Substitutions in a minibinder against a DUF892 family protein

The target is a DUF892 family protein from Mucilaginibacter.

Target sequence: MAIEPSHRTDPAVLKHLFTHNLNKLYYGKLYIKNNLPHLTETASFKALQLALQELHDDVEKHLARLEEIYKVMNITPSDEECIPVKAIFKETFALEKKGIGMELLGDMNIMLYMQLIEHININAFRMLRILAKALKLEDMEQLLLESFDESIDDDRLFMLITNEYLSTQGYDEIA

Starting binder sequence: MTEQEAIEIVAERMRKEGFSSQAESKLRKEFILLMQRAGFDGSKKSADEIFDSVADKVKREMQ

The two are predicted to dock like this:
């Protein structure tokens, strides 16, 4: 069977791009899962501790859904560097050490950097949904949508906790 | 009861009442916020009052 070399929508190329980004997201989520418990133990504000636990539970759901995607596609995870995720966590840990004796500073840094983490994941889920649609993988679109929505809600939760924390300190709410 | 125990109790209640997993996820997050604002006192009454407020909000927002 002859393959048309000039076809602009080659599914194999799209599948490769999907798989590459899937691997980066998966290993990033594993890194997050493994490092969240330390942040939870470090956080001082109860609502932040609860939000970090909620994020950890959501990350476990996301990993399970990603593993289902690997199964349906009949592929296995391949090591990919999650450099942006690791860099954000390394910075969070470095700022934690500088914030010794200043619980407000430590908690605010955690909330800032967890929002950055969620934005990376939100963008990754969005891109994977776009590629899944192009590949006509409807089951994967739904799994990715569920994880996307949860990530949006987690990001929003950290922002709202930031406002609540400052409000308890007598500062004006931002929104 | 602890804040985490309260969250799990209300999540179970949502599942029994037929809420979707998406609604449960949103409720868990709204519950965390309202516990802080309303001053959760560890009692079942406090948890039930917070749940009632959040469940109505989540149901409206998902329609």
């Amino acid at each position: 069977m002859a393959i048309e070399p000039s076809h602009r929508t080659d599914p194999a190329v799209l599948k490769h791009l999907f798989t590459h980004n899937l691997n980066k997201l998966y290993y990033g989520k594993l890194y997050i899962k493994n490092n969240l418990p330390h942040l939870t133990e470090t956080a001082s504000f109860k609502a932040l501790q609860l939000a970090l636990q909620e994020l950890h539970d959501d990350v476990e759901k996301h990993l399970a859904r990603l593993e289902e995607i690997y199964k349906v596609m009949n592929i296995t995870p391949s090591d990919e560097e999650c450099i942006p995720v690791k860099a954000i966590f390394k910075e969070t840990f470095a700022l934690e050490k500088k914030g010794i004796g200043m619980e407000l500073l430590g908690d605010m840094n955690i909330m800032l950097y967890m929002q950055l983490i969620e934005h990376i994941n939100i963008n990754a889920f969005r891109m994977l949904r776009i590629l899944a649609k192009a590949l006509k993988l409807e089951d994967m679109e739904q799994l990715l949508l569920e994880s996307f929505d949860e990530s949006i809600d987690d990001d929003r939760l950290f922002m709202l906790i930031t406002n609540e924390y400052l409000s308890t300190q007598g500062y004006d709410e931002i929104a | 009861m602890t804040e985490q125990e309260a969250i799990e109790i209300v999540a179970e209640r949502m599942r029994k009442e037929g809420f979707s997993s998406q609604a449960e996820s949103k409720l868990r997050k709204e519950f965390i916020l309202l516990m802080q604002r309303a001053g959760f006192d560890g009692s079942k009454k406090s948890a039930d009052e917070i749940f009632d407020s959040v469940a109505d909000k989540v149901k409206r927002e998902m329609q």

All structures here are computer models, and every effect on binding is predicted from them rather than measured.

1. What does p.Arg28Trp/p.Glu30Lys/p.Arg37Lys, all in helix 2, do to the starting binder? Prediction: It greatly destabilizes the complex. Binder Arg28 forms salt bridges with target Glu54 and Asp57, and binder Arg37 with target Glu164, while binder Glu30 has no steady partner. The candidate cannot be placed reliably. Tryptophan cannot replace a positive charge beside acidic residues, which may contribute.

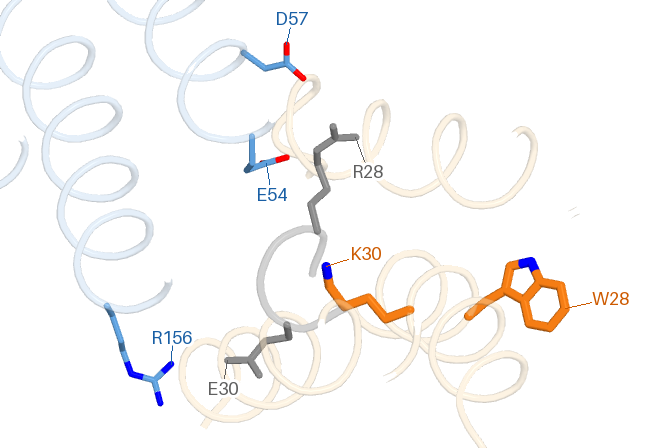
Substitutions p.Arg28Trp/p.Glu30Lys on the earlier pose, with old side chains gray, new ones orange, and target Glu54, Asp57 and Arg156 blue. Each close-up shows one of several predicted models, with close polar atoms joined by dashes; the discussion ignores those that don't recur across predictions.

2. How does the starting binder respond to p.Glu3Lys/p.Arg37Gly? Prediction: Predicted affinity is far lower, with no dependable binding arrangement. Binder Glu3, in helix 1, lies against target Lys46 and Leu50, so lysine there may meet repulsion. Glycine at 37 removes the side chain that pairs with target Glu164.

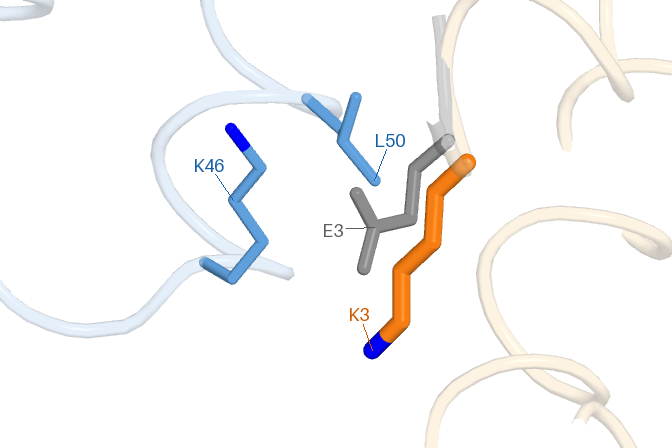
Substitution p.Glu3Lys with target Lys46 and Leu50.

3. What follows from p.Ser25Gln/p.Arg28Met/p.Lys29Gly in helix 2? Prediction: This is a much poorer predicted binder, and its placement is uncertain. Binder Ser25 only grazes the target, but Arg28 pairs with target Glu54 and Asp57, and binder Lys29 with target Glu54 and Asp58. Removing both positive charges probably leaves this acidic patch poorly matched.

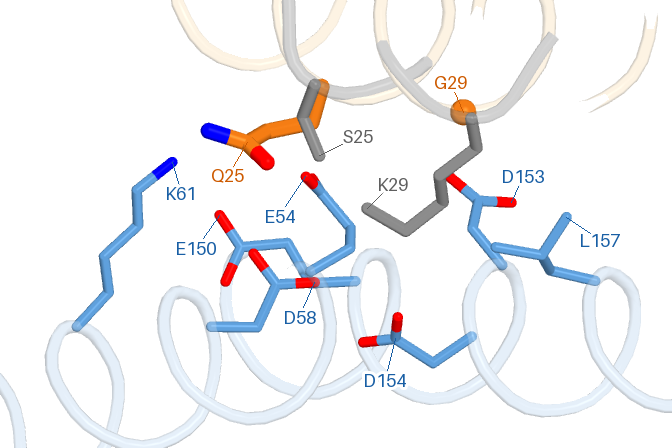
Substitutions p.Ser25Gln/p.Lys29Gly on the earlier pose, with target residues including Glu54, Asp58 and Asp153.

4. What is the effect of p.Lys26Tyr/p.Gln36Val, also in helix 2? Prediction: The pair is predicted to stabilize the complex. Binder Tyr26 trades lysine's salt bridge to target Asp153 for packing against Asp153 and Arg156, with a backbone hydrogen bond to the former and a hydrogen bond to the latter. Binder Val36 keeps glutamine's contact with target Ala47 but gives up Phe45 and Glu164. Binder Ser25 also gains a hydrogen bond to target Asp153. A neutral ring may suit the mixed charges here, though neither substitution is tested alone. This candidate becomes the working design.

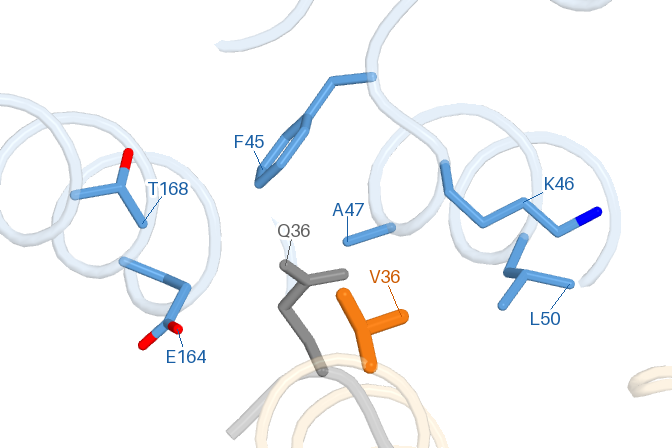
Substitution p.Gln36Val with target residues including Phe45, Ala47 and Glu164.

5. How does the working design fare with p.Gln4Ser/p.Tyr26Phe/p.Glu30Tyr? Prediction: Its predicted affinity drops sharply. Lacking the hydroxyl, binder Phe26 keeps only its packing against target Asp153. Binder Tyr30 loses glutamate's salt bridge to target Arg156, and binder Ser4, in helix 1, loses contact with target Gln53. Releasing that arginine from both positions 26 and 30 is a plausible cost.

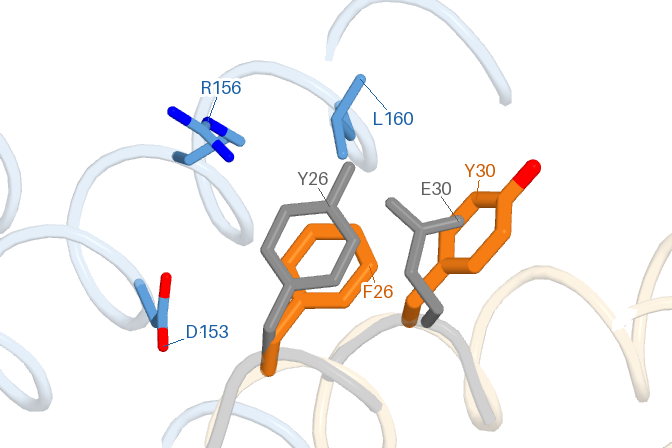
Substitutions p.Tyr26Phe/p.Glu30Tyr with target Asp153, Arg156 and Leu160.

6. What happens with p.Ser25Asp/p.Val36Gly? Prediction: The complex is strongly destabilized. Where binder Ser25 hydrogen-bonds to target Asp153, aspartate puts a negative charge near target Glu54, Asp58, Glu150 and Asp153, which probably repel it. Binder Gly36 scarcely reaches target Ala47, and glycine may also loosen the helix.

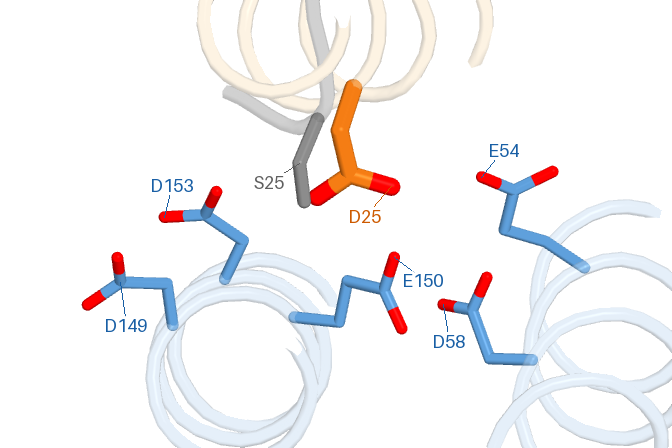
Substitution p.Ser25Asp with target Glu54, Asp58, Asp149, Glu150 and Asp153.

7. How does p.Gln22Asp/p.Lys29Tyr/p.Arg37Gly, spread along helix 2, affect binding? Prediction: Predicted affinity is much lower, and no trustworthy complex emerges. In the working design, binder Gln22 rests against target Asp149, while binder Lys29 and Arg37 form salt bridges to target acids. Each substitution makes the binder more negative, which likely suits this acidic surface badly.

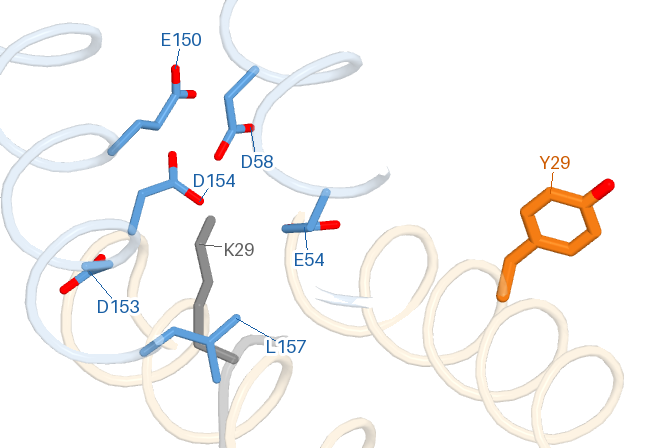
Substitution p.Lys29Tyr on the earlier pose, with target residues including Glu54, Asp58 and Asp154.

8. What comes of p.Gln22Arg/p.Ala38Ser/p.Asp41Glu, in helix 2 and the following loop? Prediction: The candidate is a better predicted binder. Binder Arg22 keeps the contact with target Asp149 and adds salt bridges to Asp149 and Asp153. Binder Ser38, like the alanine, has no steady partner. The binder shifts: its Glu41 and Gly42 gain backbone hydrogen bonds to target Lys46, its Lys44 settles against target Leu50 and Gln53, and its Glu3 leaves target Lys46 and Leu50. Both the added charge and the loop contacts may help. All three substitutions join the working design.

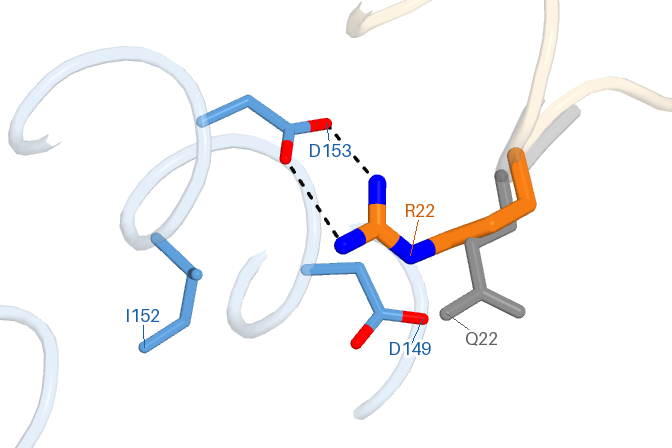
Substitution p.Gln22Arg with target Asp149, Ile152 and Asp153.

9. What does p.Glu30Met/p.Leu33Ile/p.Asp48Glu do? Prediction: It is predicted to destabilize the complex severely. Binder Met30 exchanges the salt bridge to target Arg156 for contact with target Leu160, which binder Ile33 no longer reaches. In helix 3, binder Glu48 escapes the like charges of target Glu54 and Asp57. However, the binder shifts and its Ser25 and Lys29 lose polar contacts, which may outweigh that relief.

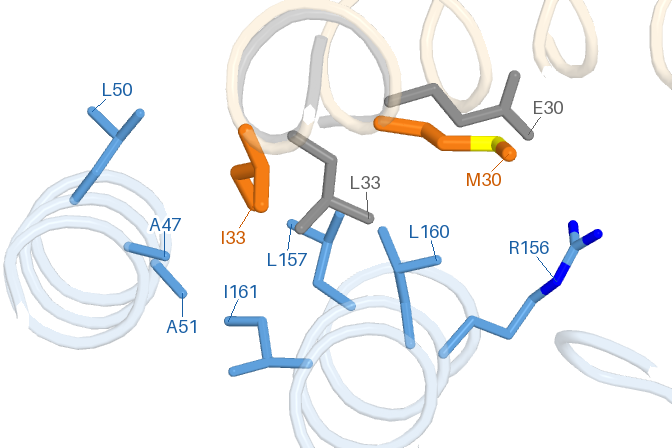
Substitutions p.Glu30Met/p.Leu33Ile with target residues including Arg156, Leu157, Leu160 and Ile161.

10. What about p.Glu17Met/p.Ser46Ala, in helices 1 and 3? Prediction: Predicted affinity falls steeply. Neither position has a steady target contact before or after, so direct contacts do not explain this. The binder does move, losing its loop's hydrogen bonds to target Lys46 while its Glu3 returns to that residue.

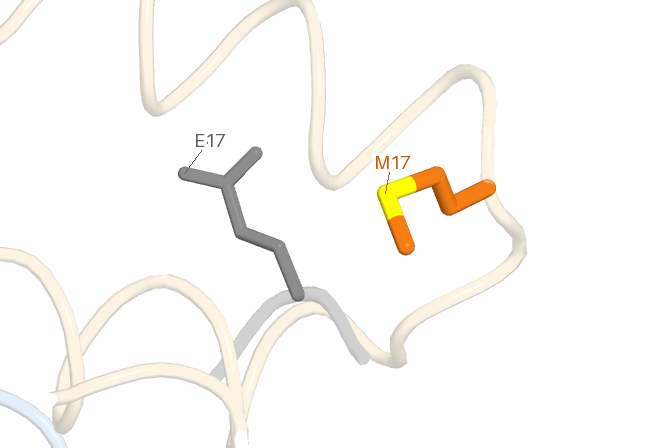
Substitution p.Glu17Met, with the old binder laid onto the new pose and no target residue near enough to draw.

11. How does a candidate with p.Ser25His/p.Arg37Leu/p.Phe40Leu compare? Prediction: It is a far poorer predicted binder, without a credible position on the target. Leucine cannot reproduce binder Arg37's salt bridge to target Glu164, and histidine may be too bulky where binder Ser25 meets target Asp153. The loop also loses the Phe40 ring that leans on target Leu50.

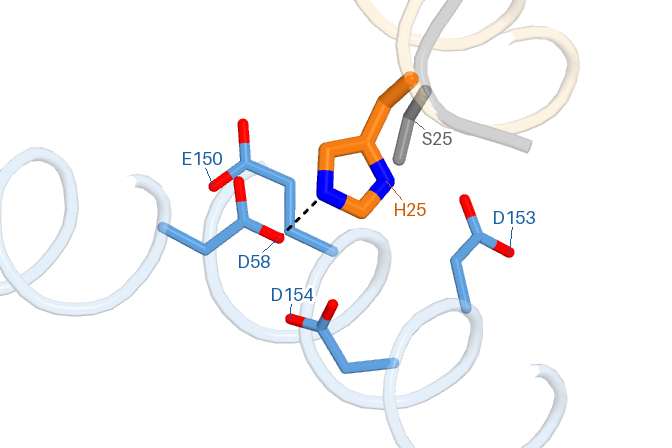
Substitution p.Ser25His with target Asp58, Glu150, Asp153 and Asp154.

12. What results from p.Arg22Leu/p.Glu30Asp/p.Ile32Val in helix 2? Prediction: The modelled complex is much less stable. Binder Leu22 still touches target Asp149 but forms no salt bridges. Binder Asp30 preserves the pairing with target Arg156, and binder Val32 keeps target Leu50 while swapping Glu54 for Leu157. The lost charge at 22 seems the likeliest cause, though it is not isolated.

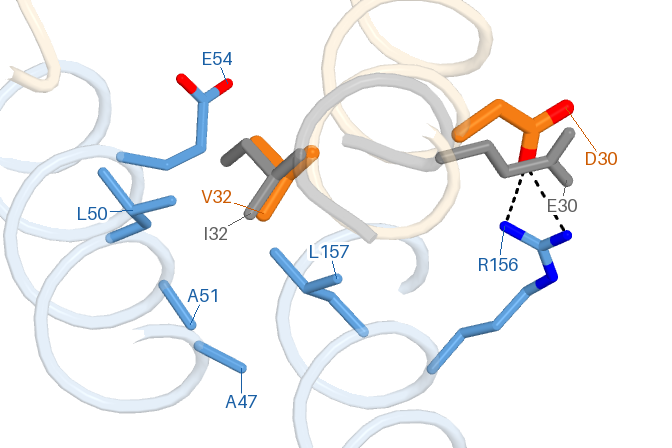
Substitutions p.Glu30Asp/p.Ile32Val with target residues including Leu50, Glu54, Arg156 and Leu157.

13. Does p.Val36Met/p.Lys44Tyr, in helices 2 and 3, alter binding? Prediction: Predicted affinity is lower. Binder Met36 reaches beyond target Ala47 to Ile161, Glu164 and Tyr165. Binder Tyr44 keeps lysine's packing but replaces its salt bridges to target Glu54 and Asp57 with hydrogen bonds, and binder Glu41 loses its bond to target Lys46. The wider contact apparently does not make up for these losses.

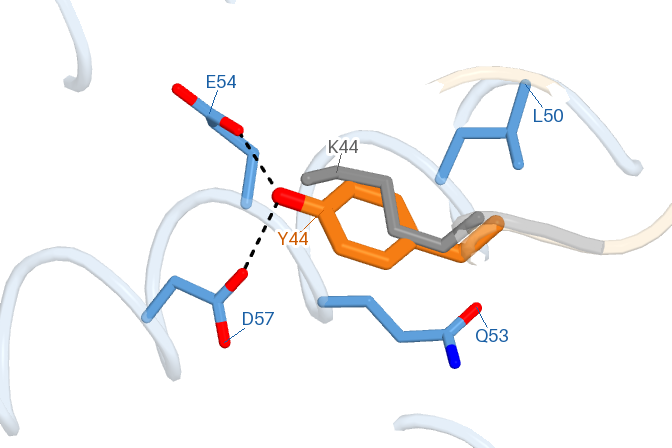
Substitution p.Lys44Tyr with target Leu50, Gln53, Glu54 and Asp57.

14. What is the outcome of p.Phe40Tyr/p.Ser46Asp? Prediction: Predicted affinity is essentially unchanged. Binder Tyr40 only brushes target Lys46 and Leu50, whereas phenylalanine rests on that leucine, and binder position 46 stays out of contact. Close packing at 40 may therefore matter little. The working design is kept as it is.

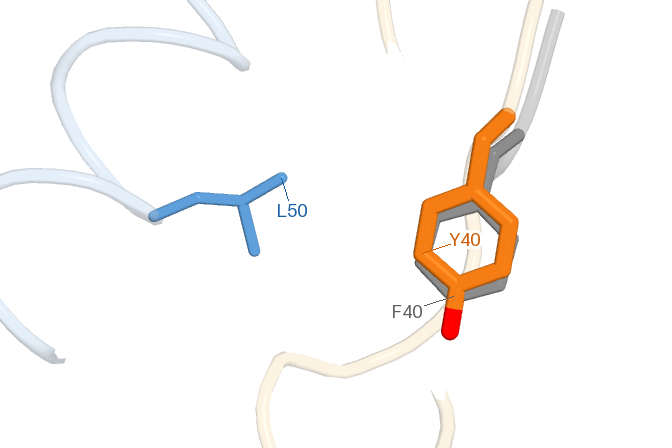
Substitution p.Phe40Tyr with target Leu50.

15. How does the complex respond to p.Tyr26Leu/p.Phe40Ile/p.Lys44Met? Prediction: It is greatly destabilized. Binder Leu26 sits against target Asp153, which Tyr26 only skims in the current working design. Binder Ile40 and Met44 both lose hold of the target as the binder shifts. Giving up their contacts with target Leu50 and the salt bridges to target Glu54 and Asp57 probably contributes.

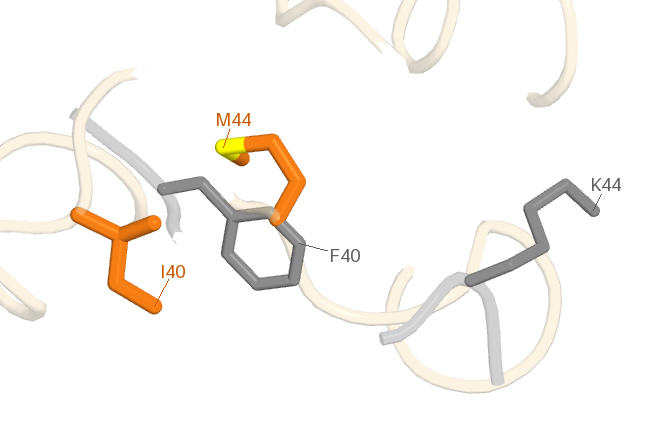
Substitutions p.Phe40Ile/p.Lys44Met, with the old binder laid onto the new pose and no target residue near enough to draw.

16. Where does p.Arg37Pro/p.Phe40Pro lead? Prediction: The result is a much poorer predicted binder, whose orientation is unresolved. The side chains that meet target Glu164 and Leu50 are both replaced. Proline also lacks a backbone amide hydrogen, so it may distort the end of helix 2 and the loop.

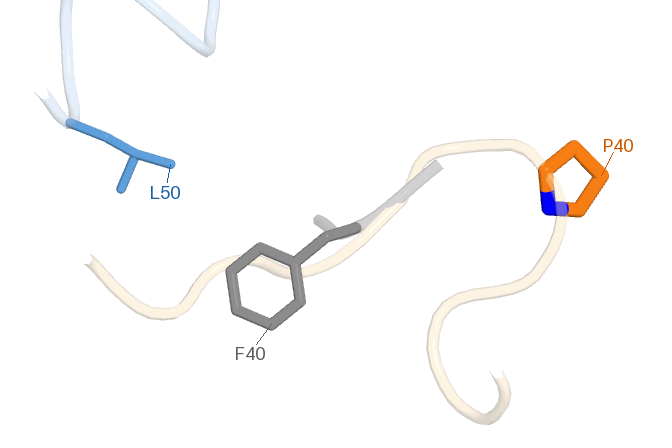
Substitution p.Phe40Pro on the earlier pose, with target Leu50.

17. What changes with p.Glu30Pro/p.Lys44Leu? Prediction: Predicted affinity is far lower. Binder Pro30 loses the salt bridge to target Arg156 and may strain helix 2, while binder Leu44 keeps none of lysine's contacts. The binder moves and its loop's hydrogen bonds to target Lys46 break, suggesting that both regions suffer.

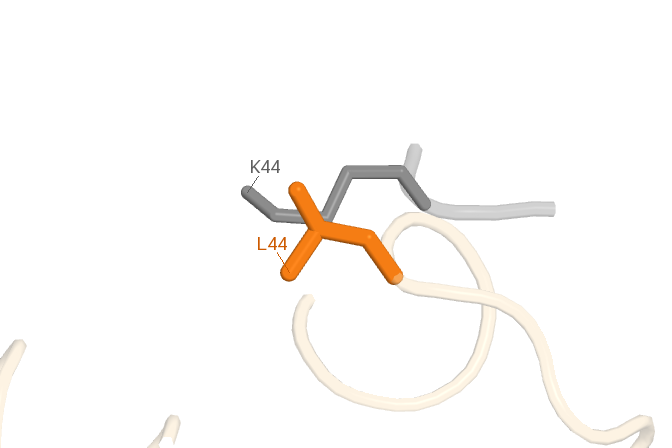
Substitution p.Lys44Leu, with the old binder laid onto the new pose and no target residue near enough to draw.

18. How does p.Leu33Ser/p.Arg37Ala/p.Lys44Tyr fare? Prediction: It is predicted to destabilize the complex heavily. Binder Leu33 nestles against target Leu157, Leu160 and Ile161, of which small, polar serine retains only Leu160. Binder Ala37 hardly reaches target Glu164, and binder Tyr44 again exchanges salt bridges for hydrogen bonds. The drop exceeds that of candidate 13, which shares Tyr44, suggesting an added cost at 33, 37 or both.

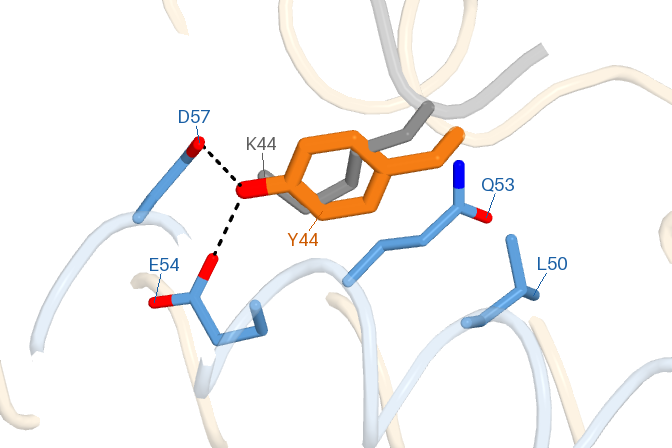
Substitution p.Lys44Tyr beside target Leu50, Gln53, Glu54 and Asp57.

19. What does p.Val10Ile/p.Arg22Gln/p.Phe40Tyr bring? Prediction: Predicted affinity is much lower, and the complex cannot be modelled with confidence. Binder Val10, in helix 1, has no steady target contact, and Tyr40 is tolerated in candidate 14. Losing binder Arg22's salt bridges to target Asp149 and Asp153 may matter, but earlier designs dock with Gln22, so the contacts explain this only partly.

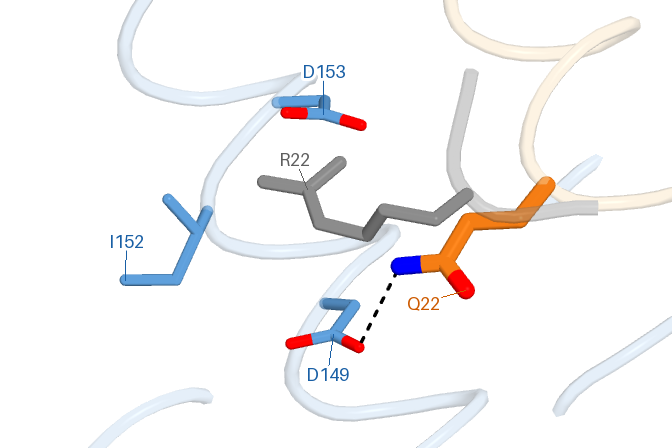
Substitution p.Arg22Gln with target Asp149, Ile152 and Asp153.

The best design overall is candidate 8, a far better predicted binder than the start, carrying p.Gln22Arg/p.Lys26Tyr/p.Gln36Val/p.Ala38Ser/p.Asp41Glu.

Final sequence: MTEQEAIEIVAERMRKEGFSSRAESYLRKEFILLMVRSGFEGSKKSADEIFDSVADKVKREMQ

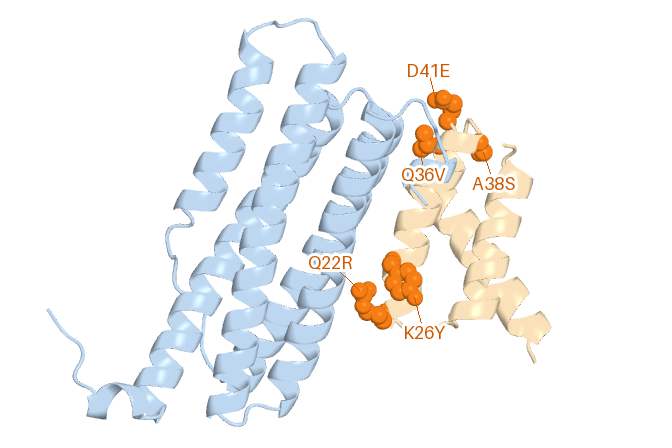
The whole final complex, with the target pale blue, the binder pale orange and side chains that differ from the start as orange spheres.

What does this target want from a binder? Every candidate combines substitutions, so preferences at single positions are inferences. The predictions favor positive side chains facing the target's acids: binder Arg22 at target Asp149 and Asp153, binder Lys29 at target Glu54 and Asp58, binder Arg37 at target Glu164, and binder Lys44 at target Glu54 and Asp57. They also favor an acid at binder position 30 for target Arg156, and a small, neutral hydrogen-bonding residue at 25 for target Asp153.

Between these charges, the favored binder sets nonpolar Ile32, Leu33 and Val36 against target Ala47, Leu50, Leu157, Leu160 and Ile161. Its loop carries an aromatic residue at 40 and makes backbone hydrogen bonds from 41 and 42 to target Lys46. Binder Tyr26 accompanies a predicted gain, though its final contact is light. The predictions argue against removing the positive charges at 22, 29, 37 or 44, placing an acid at 22 or 25, shrinking the nonpolar side chains, and putting glycine or proline into helix 2.